A lone tyrosine, set in a strand among hydrophobic and charged neighbours, marks this site on large ribosomal subunit protein bL25 from unclassified Gammaproteobacteria. Facing it is an 87-residue minibinder that reaches the target mainly through two helices. All structures and outcomes here are computed, and no experiment supports the rankings.

Target sequence: MSNKSNFELSIETRDVTGKGHIRRLRKNGDIPGIIYGGKEGPKTISINHNQLTKKMQNEGFYTSILKLNLGDNSESVVVKNVQRHPAKRKILHMDFQRILEDQKITLNVPIRFLNEESAIGVKMQGGEVSKIINDIEISCLPKNLPEYIEIDISNLELNQSLHVSDLNLPDGVEINLLIQEQNNAIVSINPPRREEEEAVIEDSETIEESEEGDSPSEESDSDSEPSTE

Starting binder: SEAERRYIESLREIKEGLRQIRSMLIIADDYGFDSLFDQLLMLTAKMYALEDKAIERKAAPPPEERNPVFRELYSLADQLEEAVANS

Each candidate makes replacements in the working design, the best binder so far, and is compared with it.

Problem: What does R19Q/L41T do, with one replacement in each helix?

Solution: The candidate ranks far better and becomes the working design. Binder Arg19 rested against target Asn81, whereas Gln19 only grazes Asn81, Gln83 and Asp95. Thr41 keeps the contact Leu41 had with target Ile34, and binder Ile26 leaves target His93. Smaller side chains may let the helices settle more comfortably, but the contacts do not explain so large a gain, and neither replacement can be credited alone.

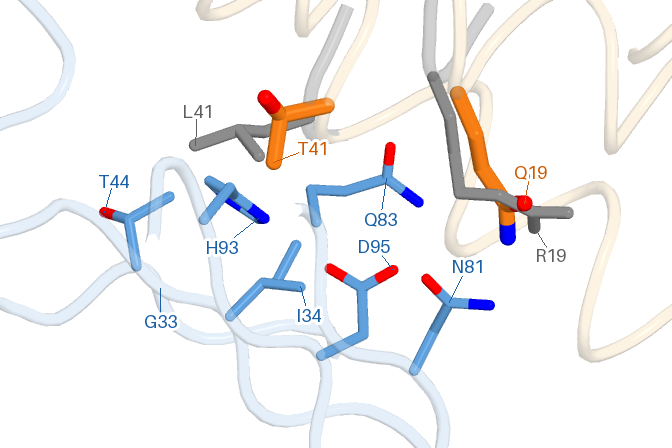
R19Q/L41T near target Ile34, Asn81, Gln83 and Asp95, with old side chains gray, new ones orange and target residues blue. Dashes in these pictures mark polar contacts in a single prediction; a bond that most other predictions lack is treated as absent in the text.

Problem: How does I26E, late in the first helix, fare?

Solution: It is a far poorer predicted binder and is dropped. Binder Ile26 lay against target Arg26 and Leu92. Glu26 still touches Leu92 and forms a salt bridge with Arg26, but the binder moves: its Ser23 loses a hydrogen bond to target Gln83, and its Ile27 leaves target His85 and Leu92. A charge beside this hydrophobic surface probably costs more than the salt bridge repays.

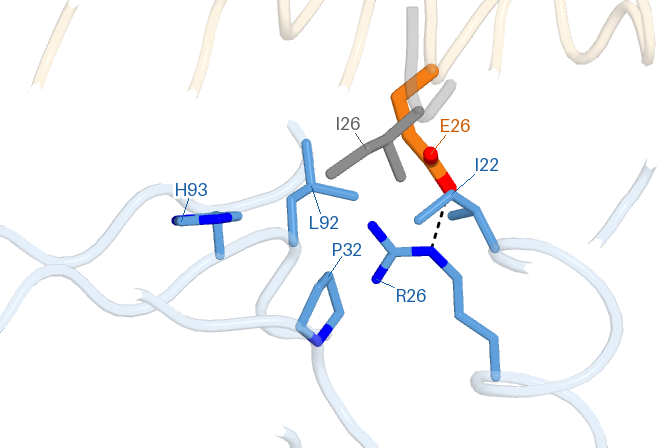
I26E with target Arg26, Leu92 and His93.

Problem: What follows from L18N, midway along the first helix?

Solution: Computed binding goes up, and Asn18 joins the working design. Neither Leu18 nor Asn18 stays in touch with the target, so the effect appears indirect. The binder repositions, bringing its Glu4, Tyr7 and Ile8 against target Leu177. In exchange, binder Arg5 leaves target Leu178, and binder Arg12 and Arg22 lose their salt bridges to target Glu137 and Asp95. Covering the exposed leucine may be worth more than those pairings.

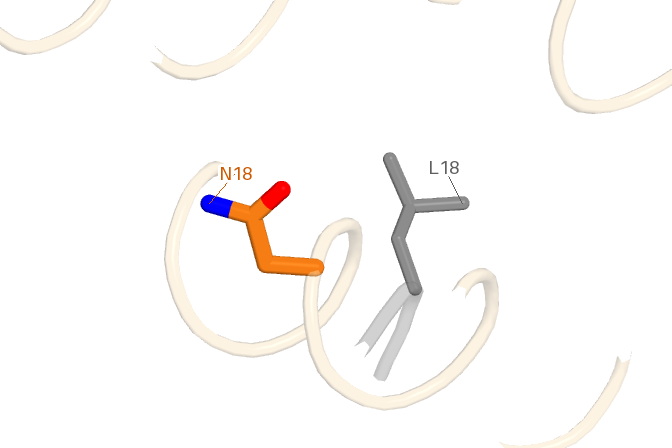
L18N, with the old binder laid onto the new pose and no target residue near enough to draw.

Problem: Does I8L, early in the first helix, change the ranking?

Solution: The ranking holds about level, so Ile8 stays. Binder Leu8 meets the same target residues as isoleucine did: Leu177, Leu178 and Glu181. This patch seems to accept either shape of hydrophobic side chain.

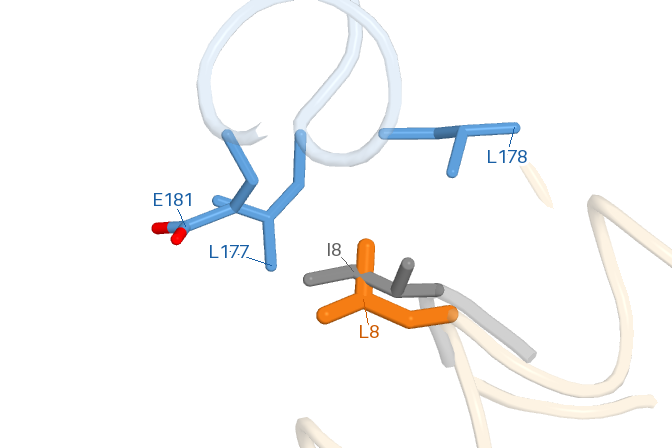
I8L beside target Leu177, Leu178 and Glu181.

Problem: What happens with I26V in the first helix?

Solution: Computed binding is essentially unchanged, and the replacement is not kept. In the current pose, binder Ile26 sits against target His85, Pro86 and Leu92, and Val26 reaches them too, though binder Leu25 slips off target Gln83. Unlike glutamate, valine preserves the nonpolar character that this surface appears to prefer.

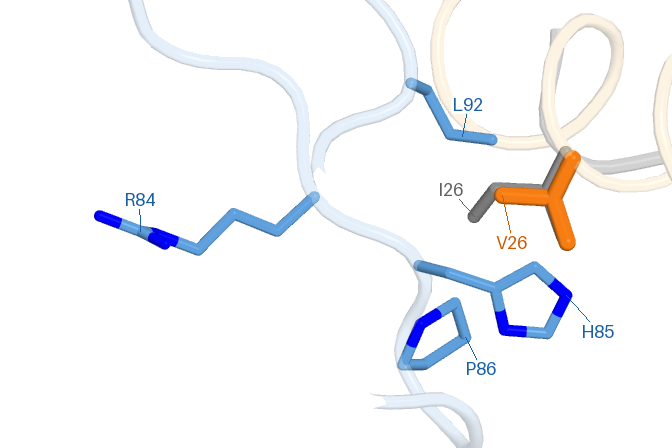
I26V against target His85, Pro86 and Leu92.

Problem: How does L11V, also in the first helix, compare?

Solution: It scores about even with the working design, which keeps Leu11. That leucine touches target Asn176 and Leu178, while the shorter valine reaches only Leu178. Binder Leu25 also parts from target Gln83. Retaining the hydrophobic contact may be enough here.

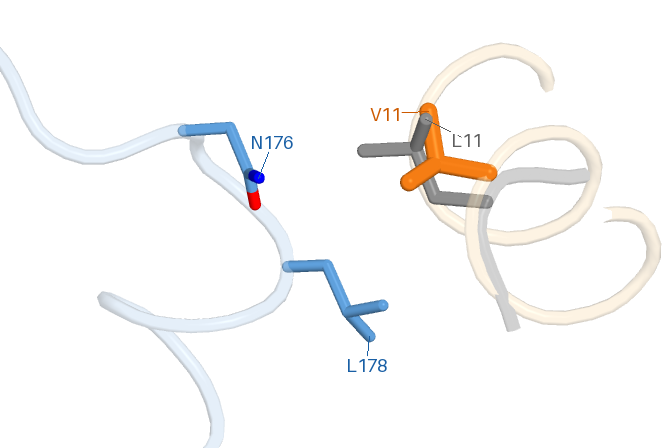
L11V with target Asn176 and Leu178.

Problem: What comes of D38E/L43A in the second helix?

Solution: The pair is expected neither to help nor to hurt, and is set aside. Like Asp38, binder Glu38 forms a salt bridge with target Arg14, lies against Val16 and His21, and hydrogen-bonds to His21. The longer acid apparently fits as well. Binder position 43 makes no lasting target contact as either leucine or alanine.

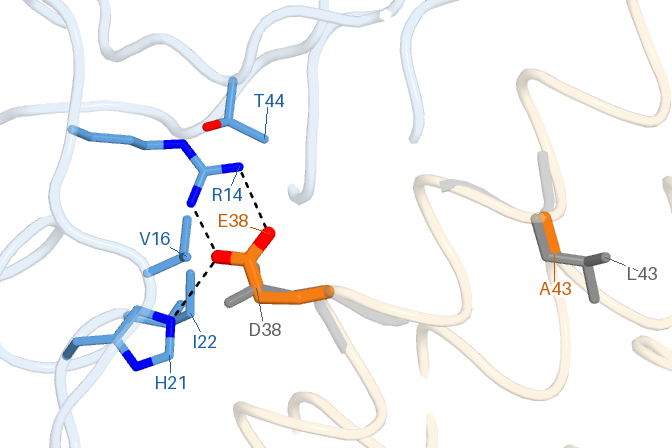
D38E/L43A, with target Arg14, Val16 and His21.

Problem: And what of D38L at the same position?

Solution: This candidate ranks about the same, leaving Asp38 in place. Binder Leu38 keeps the contact with target Val16 but gives up both the Arg14 salt bridge and the His21 interactions. Exposed polar pairs compete with water, which may be why they add little here.

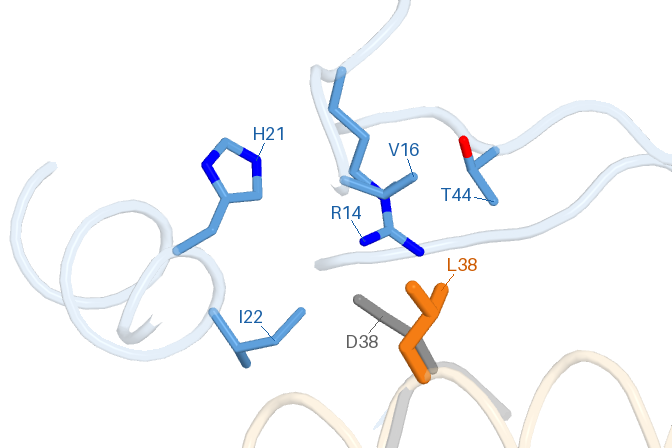
D38L near target Arg14, Val16 and His21.

Problem: Where does F37N/K58R, in the second helix and the loop after it, rank?

Solution: It comes out roughly level and is not adopted. Binder Phe37 spans target Ile22, Pro32, Leu92 and His93, but Asn37 touches only Ile22. Arg58 keeps Lys58's salt bridge to target Glu174 while approaching the similarly charged target Lys104. Meanwhile, binder Thr41 gains contact with target Ile34 and a hydrogen bond to His93, binder Ala45 meets target Pro42, and binder Leu25 leaves target Gln83. The gains may offset the missing ring.

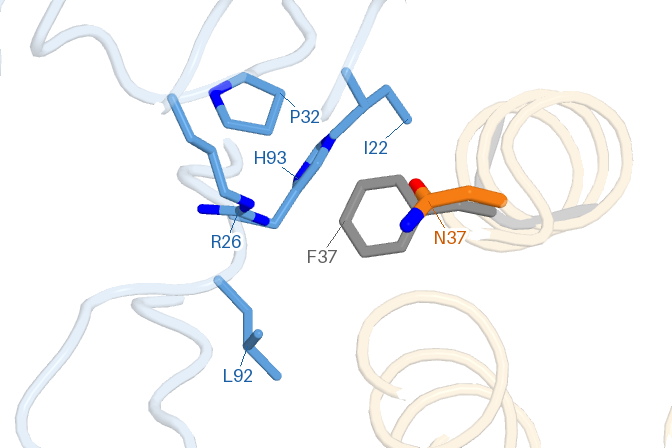
F37N with target Ile22, Pro32, Leu92 and His93.

Problem: What is the effect of I26W/A45H, one in each helix?

Solution: Computed binding hardly moves, so the working design stands. Binder Trp26 retains target His85 and Pro86 but loses Leu92. Binder Ala45 touched only target Tyr36, and His45 adds Ile34 and Pro42. Binder Tyr48 gains a hydrogen bond to target Gln83 as binder Asp52 loses one to Tyr36. Both positions seem to have room for a ring, although opposing effects could be cancelling.

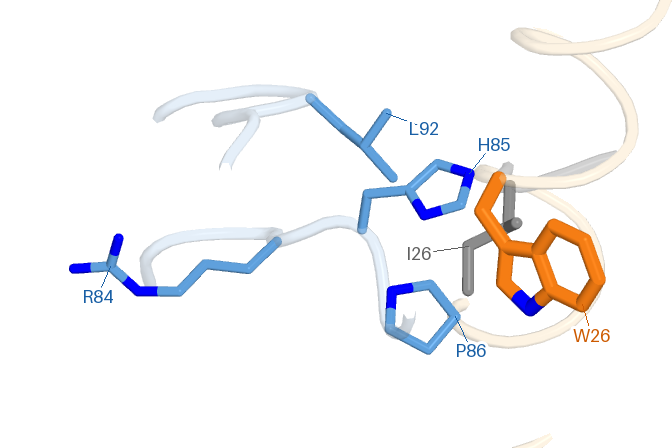
I26W beside target His85, Pro86 and Leu92.

Problem: How does D30E, at the end of the first helix, perform?

Solution: It is a comparable predicted binder, and Asp30 remains. The aspartate nestles against target His85, hydrogen-bonds to it and forms a salt bridge with Lys88. Binder Glu30 keeps only the hydrogen bond, suggesting that the Lys88 pairing is dispensable.

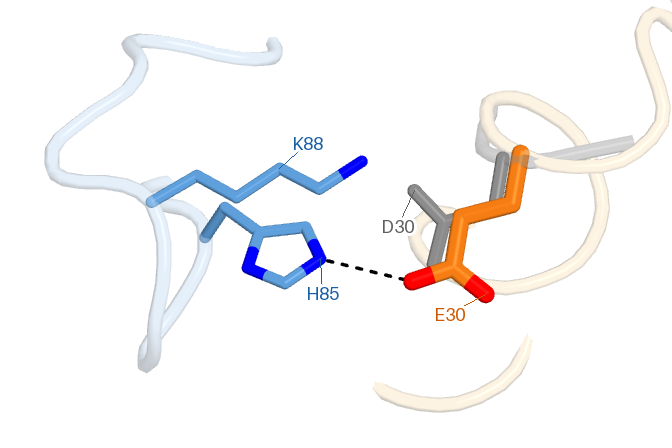
D30E with target His85 and Lys88.

Problem: What does D34Q do near the start of the second helix?

Solution: The ranking stays much the same, and the replacement is passed over. Binder Asp34 hydrogen-bonds to the backbone of target Gly20, His21 and Ile22, a natural arrangement for an acid at the start of a target helix. Gln34 still touches His21 and Ile22 but bonds only to the Ile22 backbone, and binder Leu25 loses target Gln83. A neutral polar group seems sufficient.

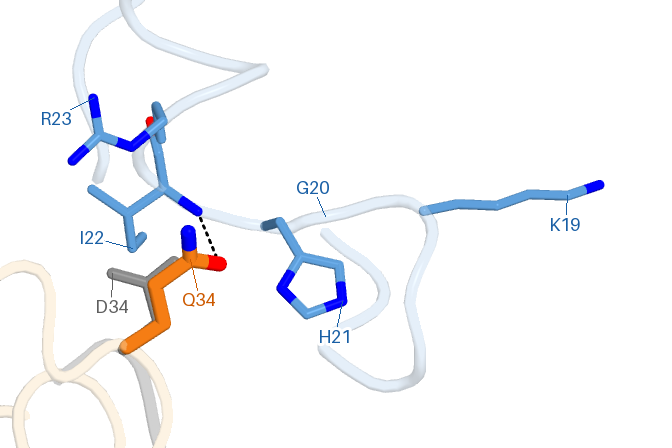
D34Q beside target Gly20, His21 and Ile22.

Problem: Does K58S, in the loop after the second helix, make a difference?

Solution: No clear change in computed binding results, so Lys58 stays. Binder Ser58 falls out of reach of the target, forfeiting the salt bridge to Glu174, and binder Leu25 again leaves target Gln83. With lysine, arginine and serine all tolerated, this peripheral pairing probably contributes little.

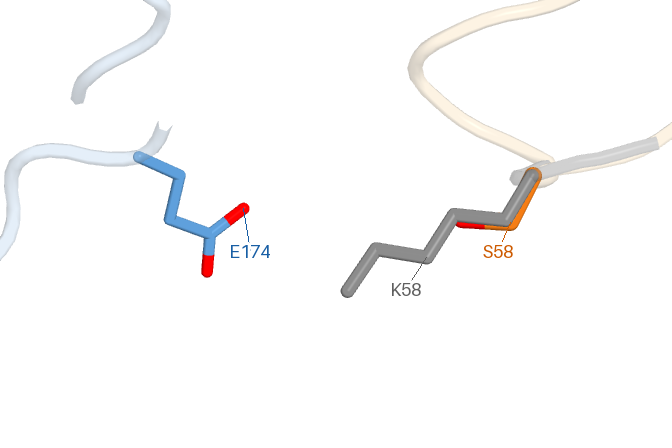
K58S and target Glu174.

Problem: How does I55L, late in the second helix, turn out?

Solution: It ranks alongside the working design without displacing it. Binder Leu55 keeps isoleucine's contact with target Thr106 and adds Asn176. The salt bridge to target Lys80 passes from binder Asp52 to binder Glu51, which looks like an even exchange.

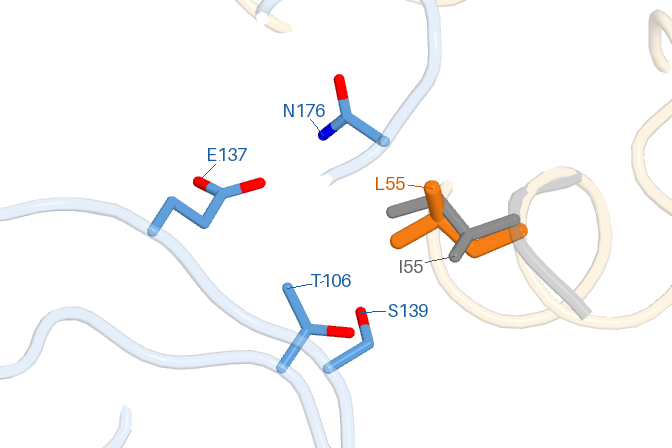
I55L near target Thr106 and Asn176.

Problem: What happens with Y7S/Y48I, one in each helix?

Solution: The candidate scores below the working design and is discarded. Binder Tyr7 leaned on target Leu177, which Ser7 only brushes. Binder Tyr48 lay against target Tyr36, Lys80 and Asp95 and hydrogen-bonded to Asn81 and Asp95. Ile48 keeps Tyr36 and Lys80 but has no hydroxyl for those bonds. Binder Ile55 picks up target Asn176, evidently too little to compensate. Losing either tyrosine, or both, could explain the drop.

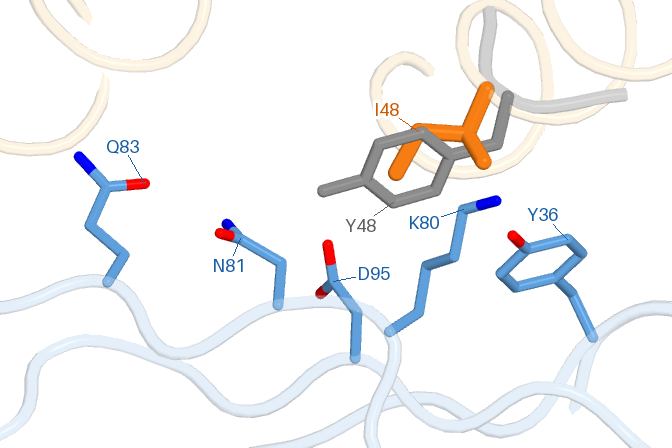
Y48I with target Tyr36, Lys80, Asn81 and Asp95.

Problem: What does R12H/E51N bring, again with one in each helix?

Solution: Computed binding stays about where it was, and neither replacement is kept. Binder His12 touches target Leu178 as Arg12 did. Binder Glu51 sat near target Glu137, acid beside acid, whereas neutral Asn51 just skims it. Binder Tyr48 gains a hydrogen bond to target Gln83, but binder Lys15 loses its salt bridge to Glu137, perhaps cancelling any relief from repulsion.

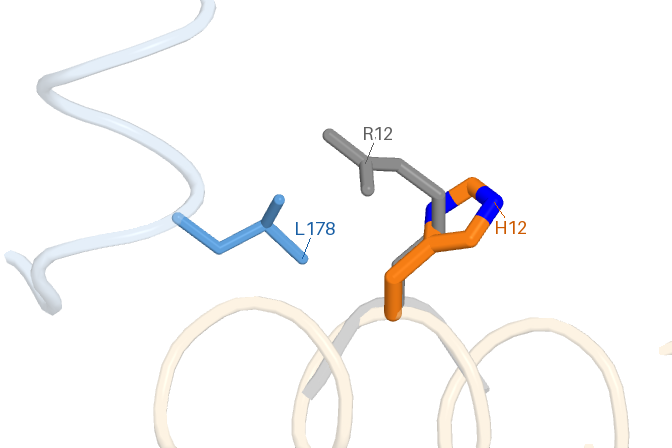
R12H beside target Leu178.

Problem: How does E51L, in the second helix, fare?

Solution: It is about as good a predicted binder, so Glu51 stays. Binder Leu51 removes the negative charge near target Glu137 and makes no lasting contact of its own. Binder Thr41 gains target Ile34 and a hydrogen bond to His93, and binder Ala45 gains target Pro42, while binder Tyr48 loses its bond to target Asn81. Neither neutral residue tried at position 51 brings a gain, so the repulsion is probably mild.

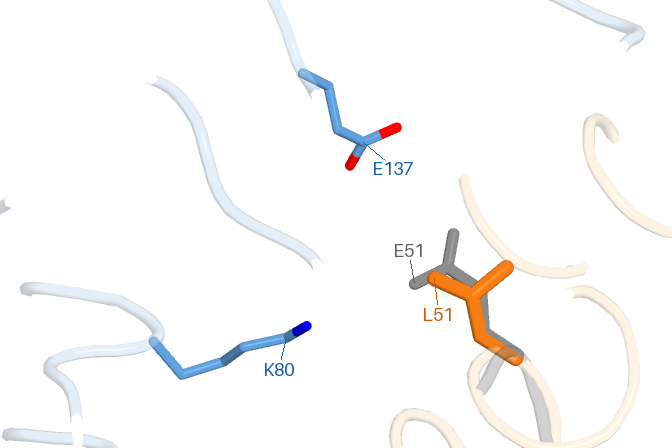
E51L with target Lys80 and Glu137.

The best design overall carries L18N/R19Q/L41T. It ranks far better than the start and has a confidently predicted interface.

Final binder: SEAERRYIESLREIKEGNQQIRSMLIIADDYGFDSLFDQLTMLTAKMYALEDKAIERKAAPPPEERNPVFRELYSLADQLEEAVANS

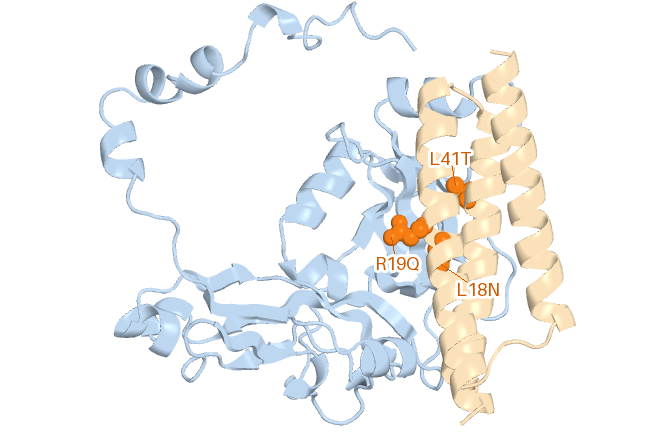
The final complex, with the target pale blue, the binder pale orange and side chains that differ from the start shown as orange spheres.

The predictions favor a binder whose first helix covers two nonpolar patches. Binder Tyr7, Ile8 and Leu11 lie over target Leu177 and Leu178, with leucine accepted at 8 and valine at 11. Binder position 26 meets target His85, Pro86 and Leu92 and suits an uncharged, hydrophobic side chain such as isoleucine, valine or tryptophan. Between the patches, the favored design has polar Asn18 and Gln19, the latter introduced together with Thr41 in the second helix.

On that second helix, binder Tyr48 offers a ring to target Tyr36 and a hydroxyl to Asn81 and Asp95, and a polar residue at 34 meets the target backbone at Ile22. Binder Phe37 covers a broad surface but appears replaceable, as do the salt bridges from binder positions 30, 38 and 58. The changes expected to hurt are glutamate at 26, even with a salt bridge available, and the joint loss of Tyr7 and Tyr48.